The target is a bacterial STAS/SEC14 domain-containing protein.

Target sequence: MAVTVIEGVDGKAIEVRMNGTLTHEDYQHFVPVIEKRIEQSGKIRLLVILDDFDGWTAGAMWDDIKFDVKHFSDIERLAIVGETKWESAMATFCRPFTTAAIKYFDHAELKAAEEWISEESD

Starting binder sequence: GENVLKNLSSTDIRILAEFAIKLRLRKILKERGFDMSEEELIDAVEEAAREARRVIIEALEEEGLEEEARKARRFFRRFRRNLRKLR

A model of the two together, with the target as the first chain:
Amino acid sequence: MAVTVIEGVDGKAIEVRMNGTLTHEDYQHFVPVIEKRIEQSGKIRLLVILDDFDGWTAGAMWDDIKFDVKHFSDIERLAIVGETKWESAMATFCRPFTTAAIKYFDHAELKAAEEWISEESD
Amino acid sequence: GENVLKNLSSTDIRILAEFAIKLRLRKILKERGFDMSEEELIDAVEEAAREARRVIIEALEEEGLEEEARKARRFFRRFRRNLRKLR
Repeated sequence: MAVTVIEGVDGKAIEVRMNGTLTHEDYQHFVPVIEKRIEQSGKIRLLVILDDFDGWTAGAMWDDIKFDVKHFSDIERLAIVGETKWESAMATFCRPFTTAAIKYFDHAELKAAEEWISEESD
Repeated sequence: GENVLKNLSSTDIRILAEFAIKLRLRKILKERGFDMSEEELIDAVEEAAREARRVIIEALEEEGLEEEARKARRFFRRFRRNLRKLR
């Protein structure tokens, strides 16, 4: 299974670990788990850990886009944890669109990502 | 100096391009609203992809990374083709 979902202690934070290539079937399995949490808690925070991640099939990419549209306002923070070699490329390629609600961390910064996801809002 | 963009594999470029598209799409959605028809969403994704392509290719070419730029162009051609199948 390319996706593992682990609920956080406070019920608002959700860890999503992604491995290999994500498929439409993966989205069929994990999206309902996220949606149930949204129904229970309202806004959520996602910690997405890319572990040996190889991207999306075309179907999964479209599923992800539809999920993002449906739940844009339901996700208050998104942390993406990935390869160190991607960090500067993410900054360069995505810089104009980085928001306070979305941050990239490399794997050595996982603890910082967890802290940011759990941080209290003002 | 800057060599973090050097030696990006085709897989790396695909993943980074996919993220660049998704993040630009989020900006479009925030600015124009989320109440889009499927056709309007496909148009927004095409717009996001066009902008991502321009930024990525320009950055790679500015660094002299022609092979990486070719990999990126190949990805965006396939992405556009796949989007057209949804219409």

All structures and binding outcomes described here were predicted by computation, and none was measured.

The first variant changed the binder's Val4 to Ala, in the loop before helix 1, where valine lay against the target's Ser88. In silico, its affinity was on par with that of the starting sequence, which remained the working design. Alanine only grazed Ser88, so this contact probably contributed little.

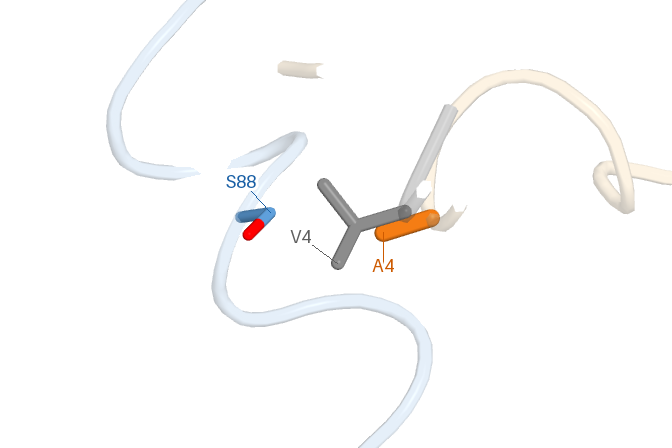
Val4 to Ala beside the target's Ser88, with the old side chain in gray, the new one in orange and target residues in blue. Each close-up shows one of several predicted models, with close polar atoms joined by dashes; the text goes by what most predictions agree on, which may be fewer bonds.

Next came Leu60 to Ala in the binder's helix 2, where leucine touched the target's Phe93. With this mutation in place, predicted binding stayed level, and leucine was kept. Alanine made no lasting target contact, and the binder's Leu5, Leu16 and Leu23 each lost some packing. However, its Val4 reached the target's Ala89 and Phe93, perhaps compensating.

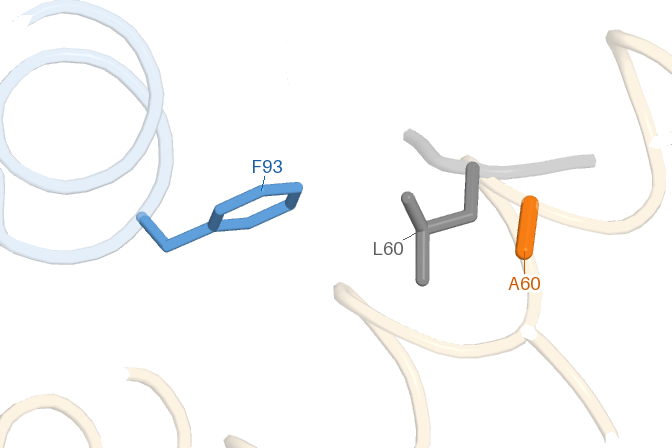
Leu60 to Ala beside the target's Phe93.

Phe19 to Ile altered a helix 1 residue nestled among the target's Leu50, Trp56, Ile80 and Met90. Once it was made, the binder was expected to grip about as tightly as the working design, which stayed unchanged. Isoleucine retained only Trp56 and Met90, while the binder's Lys27 gained a hydrogen bond to the backbone of the target's Pro96. A smaller hydrophobic side chain apparently sufficed in this greasy pocket.

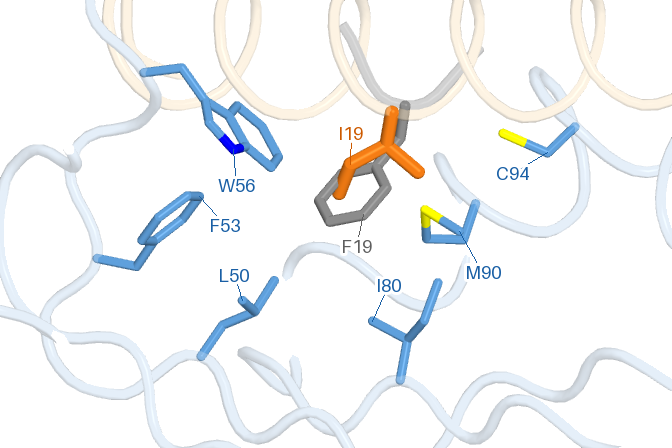
Phe19 to Ile among the target's Leu50, Phe53, Trp56, Ile80, Met90 and Cys94.

One helical turn earlier, the binder's Ile15 met the target's Phe53, Asp54, Gly55 and Trp86. In silico, the Ile15 to Leu variant's affinity declined relative to the working design, and it was discarded. Leucine touched the same residues, so the contacts alone did not explain the loss. It branches farther from the backbone than isoleucine, which may have placed its bulk awkwardly against the target's loop.

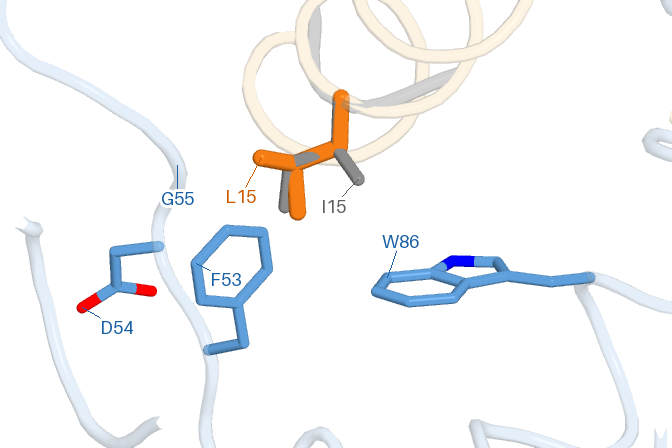
Ile15 to Leu with the target's Phe53, Asp54, Gly55 and Trp86.

Arg26 to Gln replaced a helix 1 residue that formed a salt bridge with the target's Asp68 and lay along its Phe72 and Ile102. With this mutation in place, predicted binding fell sharply, and arginine stayed. Glutamine merely brushed the target's Asp68, Phe72 and Thr98. The binder's Lys22 and Leu23 also lost contact with the target's Met61 and Ile102, respectively, although its Leu8 reached the target's Lys85. Being shorter and neutral, glutamine probably could replace neither arginine's charge nor its long packing surface.

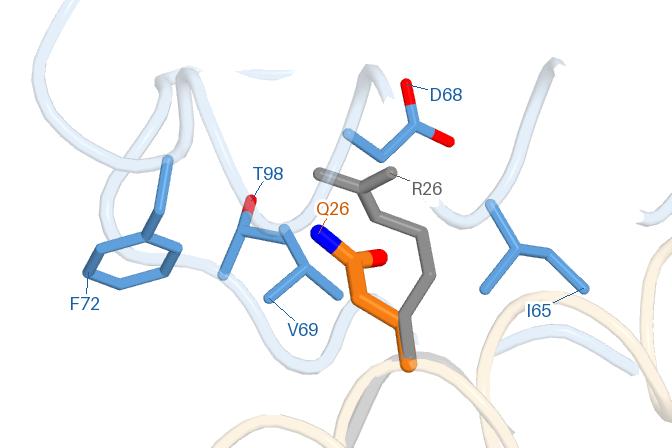
Arg26 to Gln near the target's Ile65, Asp68, Val69, Phe72 and Thr98, with the old binder superimposed on the new pose.

The neighboring binder residue rested on the target's Phe97 and was mutated from Lys27 to Phe. The resulting binder was expected to hold on about as tightly as the working design, and was not adopted. The new ring found no stable partner. The binder's Lys30 lost the target's Phe72, and its Arg26 lost the salt bridge to Asp68, suggesting that losing this bridge was not the whole reason for glutamine's cost at position 26.

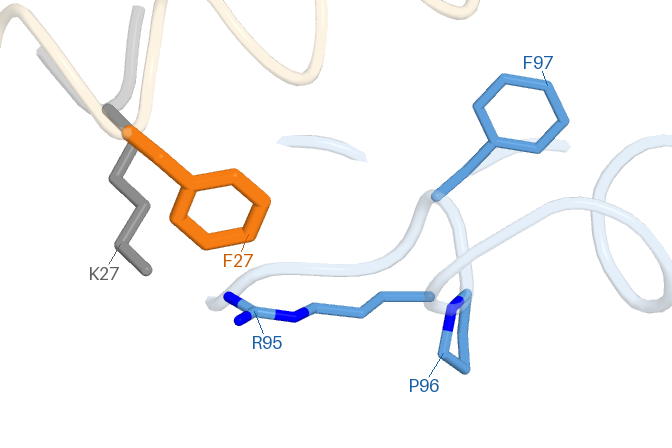
Lys27 to Phe near the target's Arg95, Pro96 and Phe97.

Ile15 to Val returned to the binder position facing the target's Phe53, Asp54, Gly55 and Trp86. In silico, affinity improved, and this variant became the working design. Valine gave up Gly55 but kept the other contacts, and the binder's Glu18 gained a hydrogen bond to the backbone of the target's Trp56. Valine branches near the backbone like isoleucine but is smaller, which may have let the helix settle against the loop. Together with the leucine result, this suggested a cramped site.

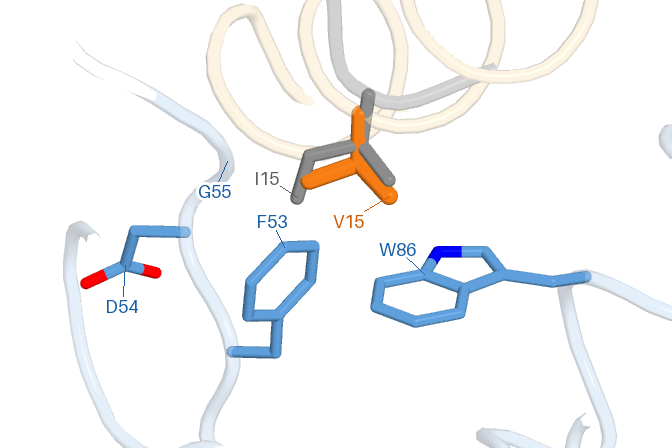
Ile15 to Val with the target's Phe53, Asp54, Gly55 and Trp86.

Glu18 to Gln followed in helix 1, where glutamate made that backbone hydrogen bond and touched the target's Trp56 and Met61. With this mutation in place, predicted binding rose, and Gln18 joined Val15 in the working design. The contacts were unchanged, leaving the cause uncertain. A neutral amide can preserve a hydrogen bond while being less costly than a carboxylate to shield from water, which plausibly suited these hydrophobic neighbors.

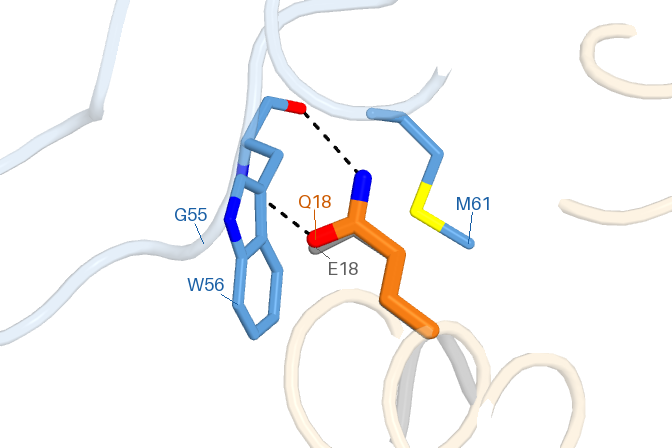
Glu18 to Gln beside the target's Gly55, Trp56 and Met61.

In the binder's helix 2, Glu38 to Asp shortened a side chain lying against the target's Trp62. Once this was done, the modelled grip was about the same as the working design's, so glutamate remained. Aspartate left Trp62 and formed a salt bridge with the target's Lys66, apparently an even trade.

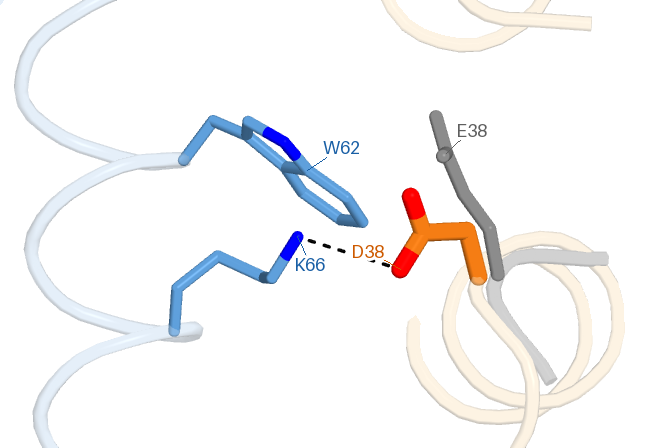
Glu38 to Asp near the target's Trp62 and Lys66.

Farther along that helix, Val55 to Met changed another residue touching the target's Phe93. In silico, the variant's affinity matched that of the working design, which kept valine. Methionine also met Phe93, and its extra length found no new partner.

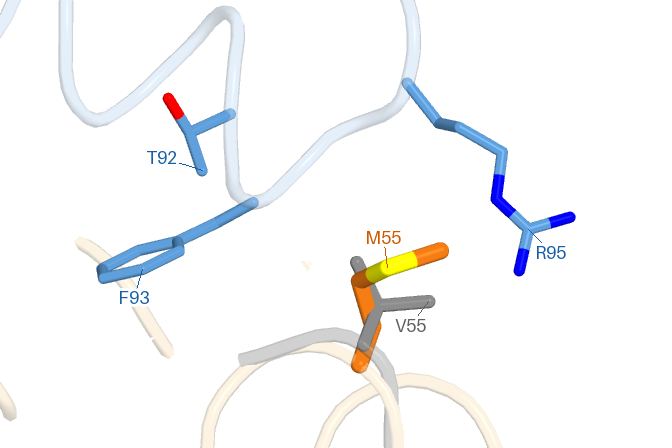
Val55 to Met near the target's Thr92, Phe93 and Arg95.

Leu86 to Phe was made in the binder's helix 3, where leucine contacted the target's Trp62. With it in place, predicted binding held steady, and the mutation was set aside. Phenylalanine kept the contact, but pairing aromatic rings seemed to offer nothing beyond leucine's packing.

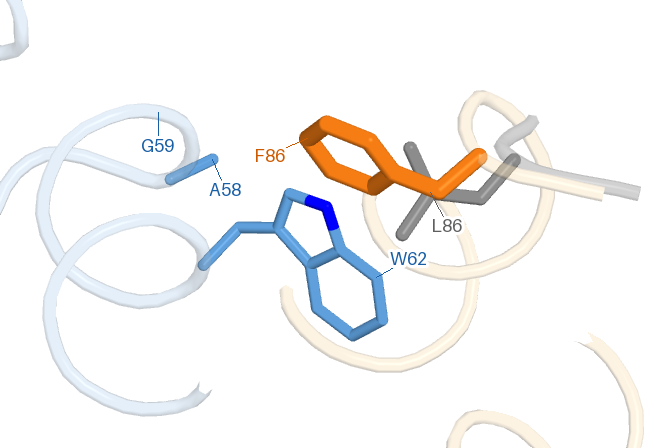
Leu86 to Phe near the target's Ala58, Gly59 and Trp62.

Also in helix 3, Phe79 to Tyr added a hydroxyl to a ring resting on the target's Met61. The mutated binder was expected to grip much as the working design did, and phenylalanine stayed. Tyrosine still rested on Met61, and its hydroxyl gained no hydrogen bond to the target.

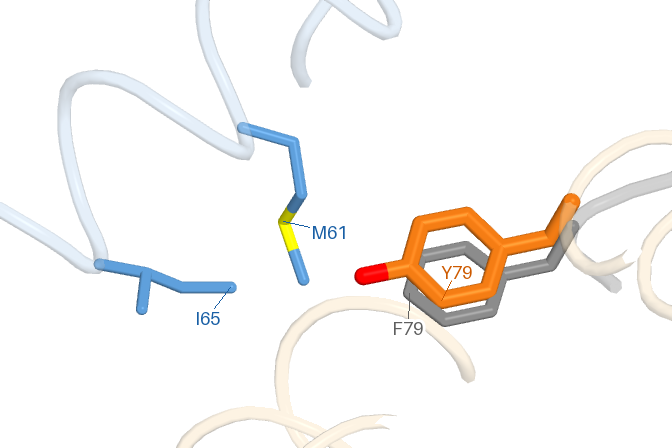
Phe79 to Tyr beside the target's Met61 and Ile65.

Phe34 to Tyr made the same substitution in the binder's loop after helix 1, against the target's Phe72. In silico, affinity was comparable to the working design's, and the variant was not taken forward. Tyrosine kept Phe72 and hydrogen-bonded to the target's Ser73, while the binder's Leu8 lost the target's Phe93. Surface hydrogen bonds compete with water, which may explain why the new one brought no clear gain.

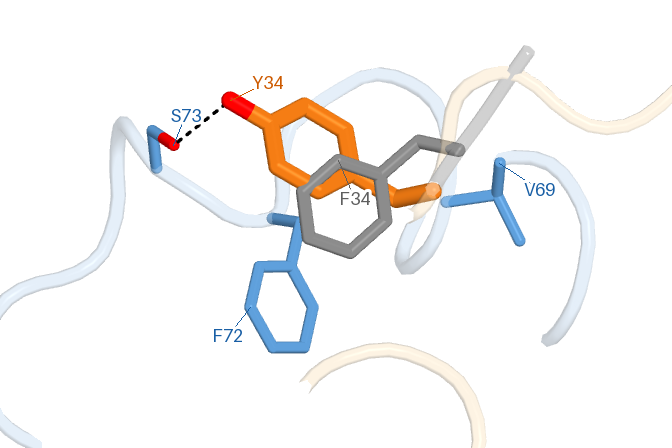
Phe34 to Tyr near the target's Val69, Phe72 and Ser73.

Arg24 to Ala removed a helix 1 side chain that touched the target's Phe97 and hydrogen-bonded to the backbone of its Phe93. With this mutation in place, predicted binding stayed level, and arginine was retained. Alanine lost the hydrogen bond but still touched Phe97. Other binder residues may have made up the difference: Lys27 bonded to the backbone of the target's Pro96, while Leu29 and Glu51 reached the target's Phe72 and Phe97, respectively.

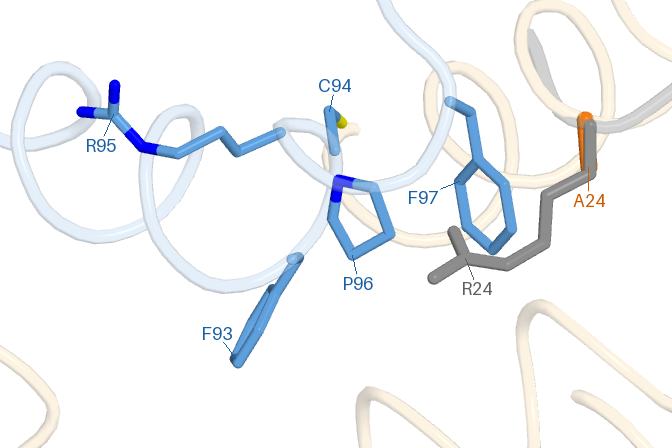
Arg24 to Ala beside the target's Phe93, Cys94, Arg95, Pro96 and Phe97.

Next door, Leu25 to Val trimmed a binder residue that leaned on the target's Ile65. Once it was made, the expected grip remained about that of the working design, which kept leucine. Valine scarcely reached Ile65, but the binder's Leu41 and Val45 also covered that residue, probably making the loss tolerable.

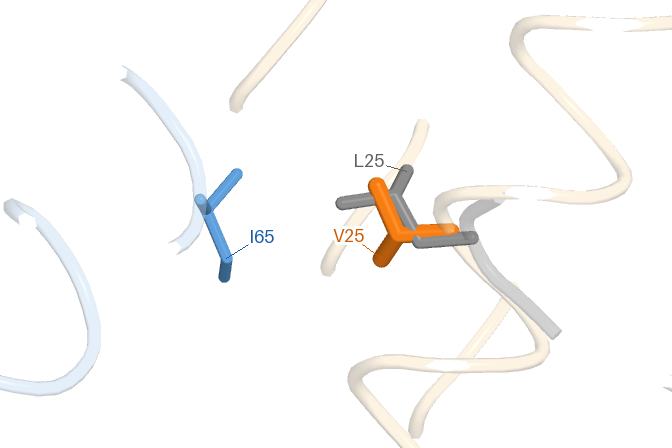
Leu25 to Val beside the target's Ile65.

Phe19 to Asn revisited the binder residue surrounded by the target's Leu50, Trp56, Ile80 and Met90. In silico, affinity fell below that of the working design, and the mutation was dropped. Asparagine retained only Trp56 and Met90, while the binder's Lys22 gained packing against the target's Asp64. Isoleucine had lost the same pocket contacts without a predicted penalty, so the likelier problem was placing a polar amide in hydrophobic surroundings.

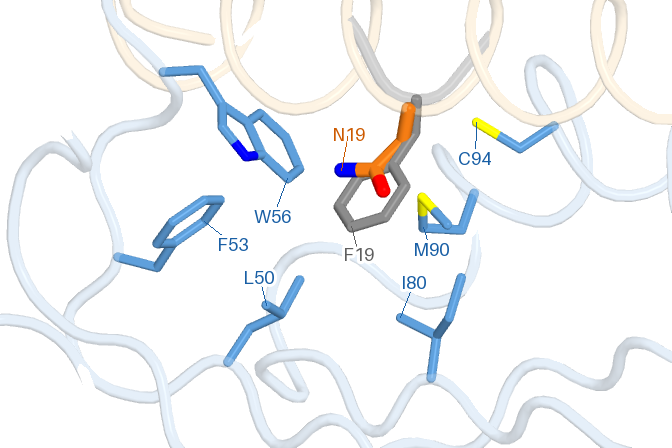
Phe19 to Asn among the target's Leu50, Phe53, Trp56, Ile80, Met90 and Cys94.

The best design overall carried Ile15 to Val and Glu18 to Gln. It was predicted to bind better than the starting design, with a confidently modelled interface.

Final binder sequence: GENVLKNLSSTDIRVLAQFAIKLRLRKILKERGFDMSEEELIDAVEEAAREARRVIIEALEEEGLEEEARKARRFFRRFRRNLRKLR

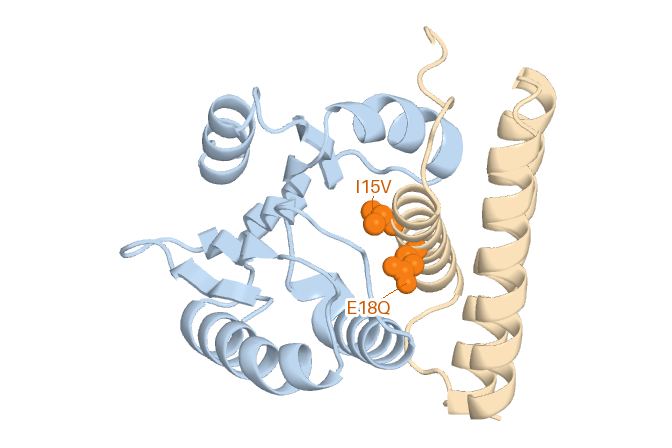
The whole final complex, with the target in pale blue, the binder in pale orange and the side chains at Val15 and Gln18 as orange spheres.

Against this target, the predictions favored a binder whose helix 1 carried the interface, particularly through positions 15, 18, 19 and 26. Position 15 did best with compact valine against the target's Phe53, Asp54 and Trp86. Position 18 favored neutral glutamine, hydrogen-bonded to the backbone of the target's Trp56. Position 19 called for a hydrophobic side chain, either phenylalanine or isoleucine, against the target's Trp56 and Met90. Position 26 favored long, positively charged arginine spanning the target's Asp68, Phe72 and Ile102.

The substitutions to avoid were leucine at binder position 15, polar asparagine at 19 and, above all, glutamine at 26. Positions 24, 25 and 27, the loops, and helices 2 and 3 tolerated the single mutations tried, but neither extra bulk nor a new polar contact at those sites clearly improved predicted binding.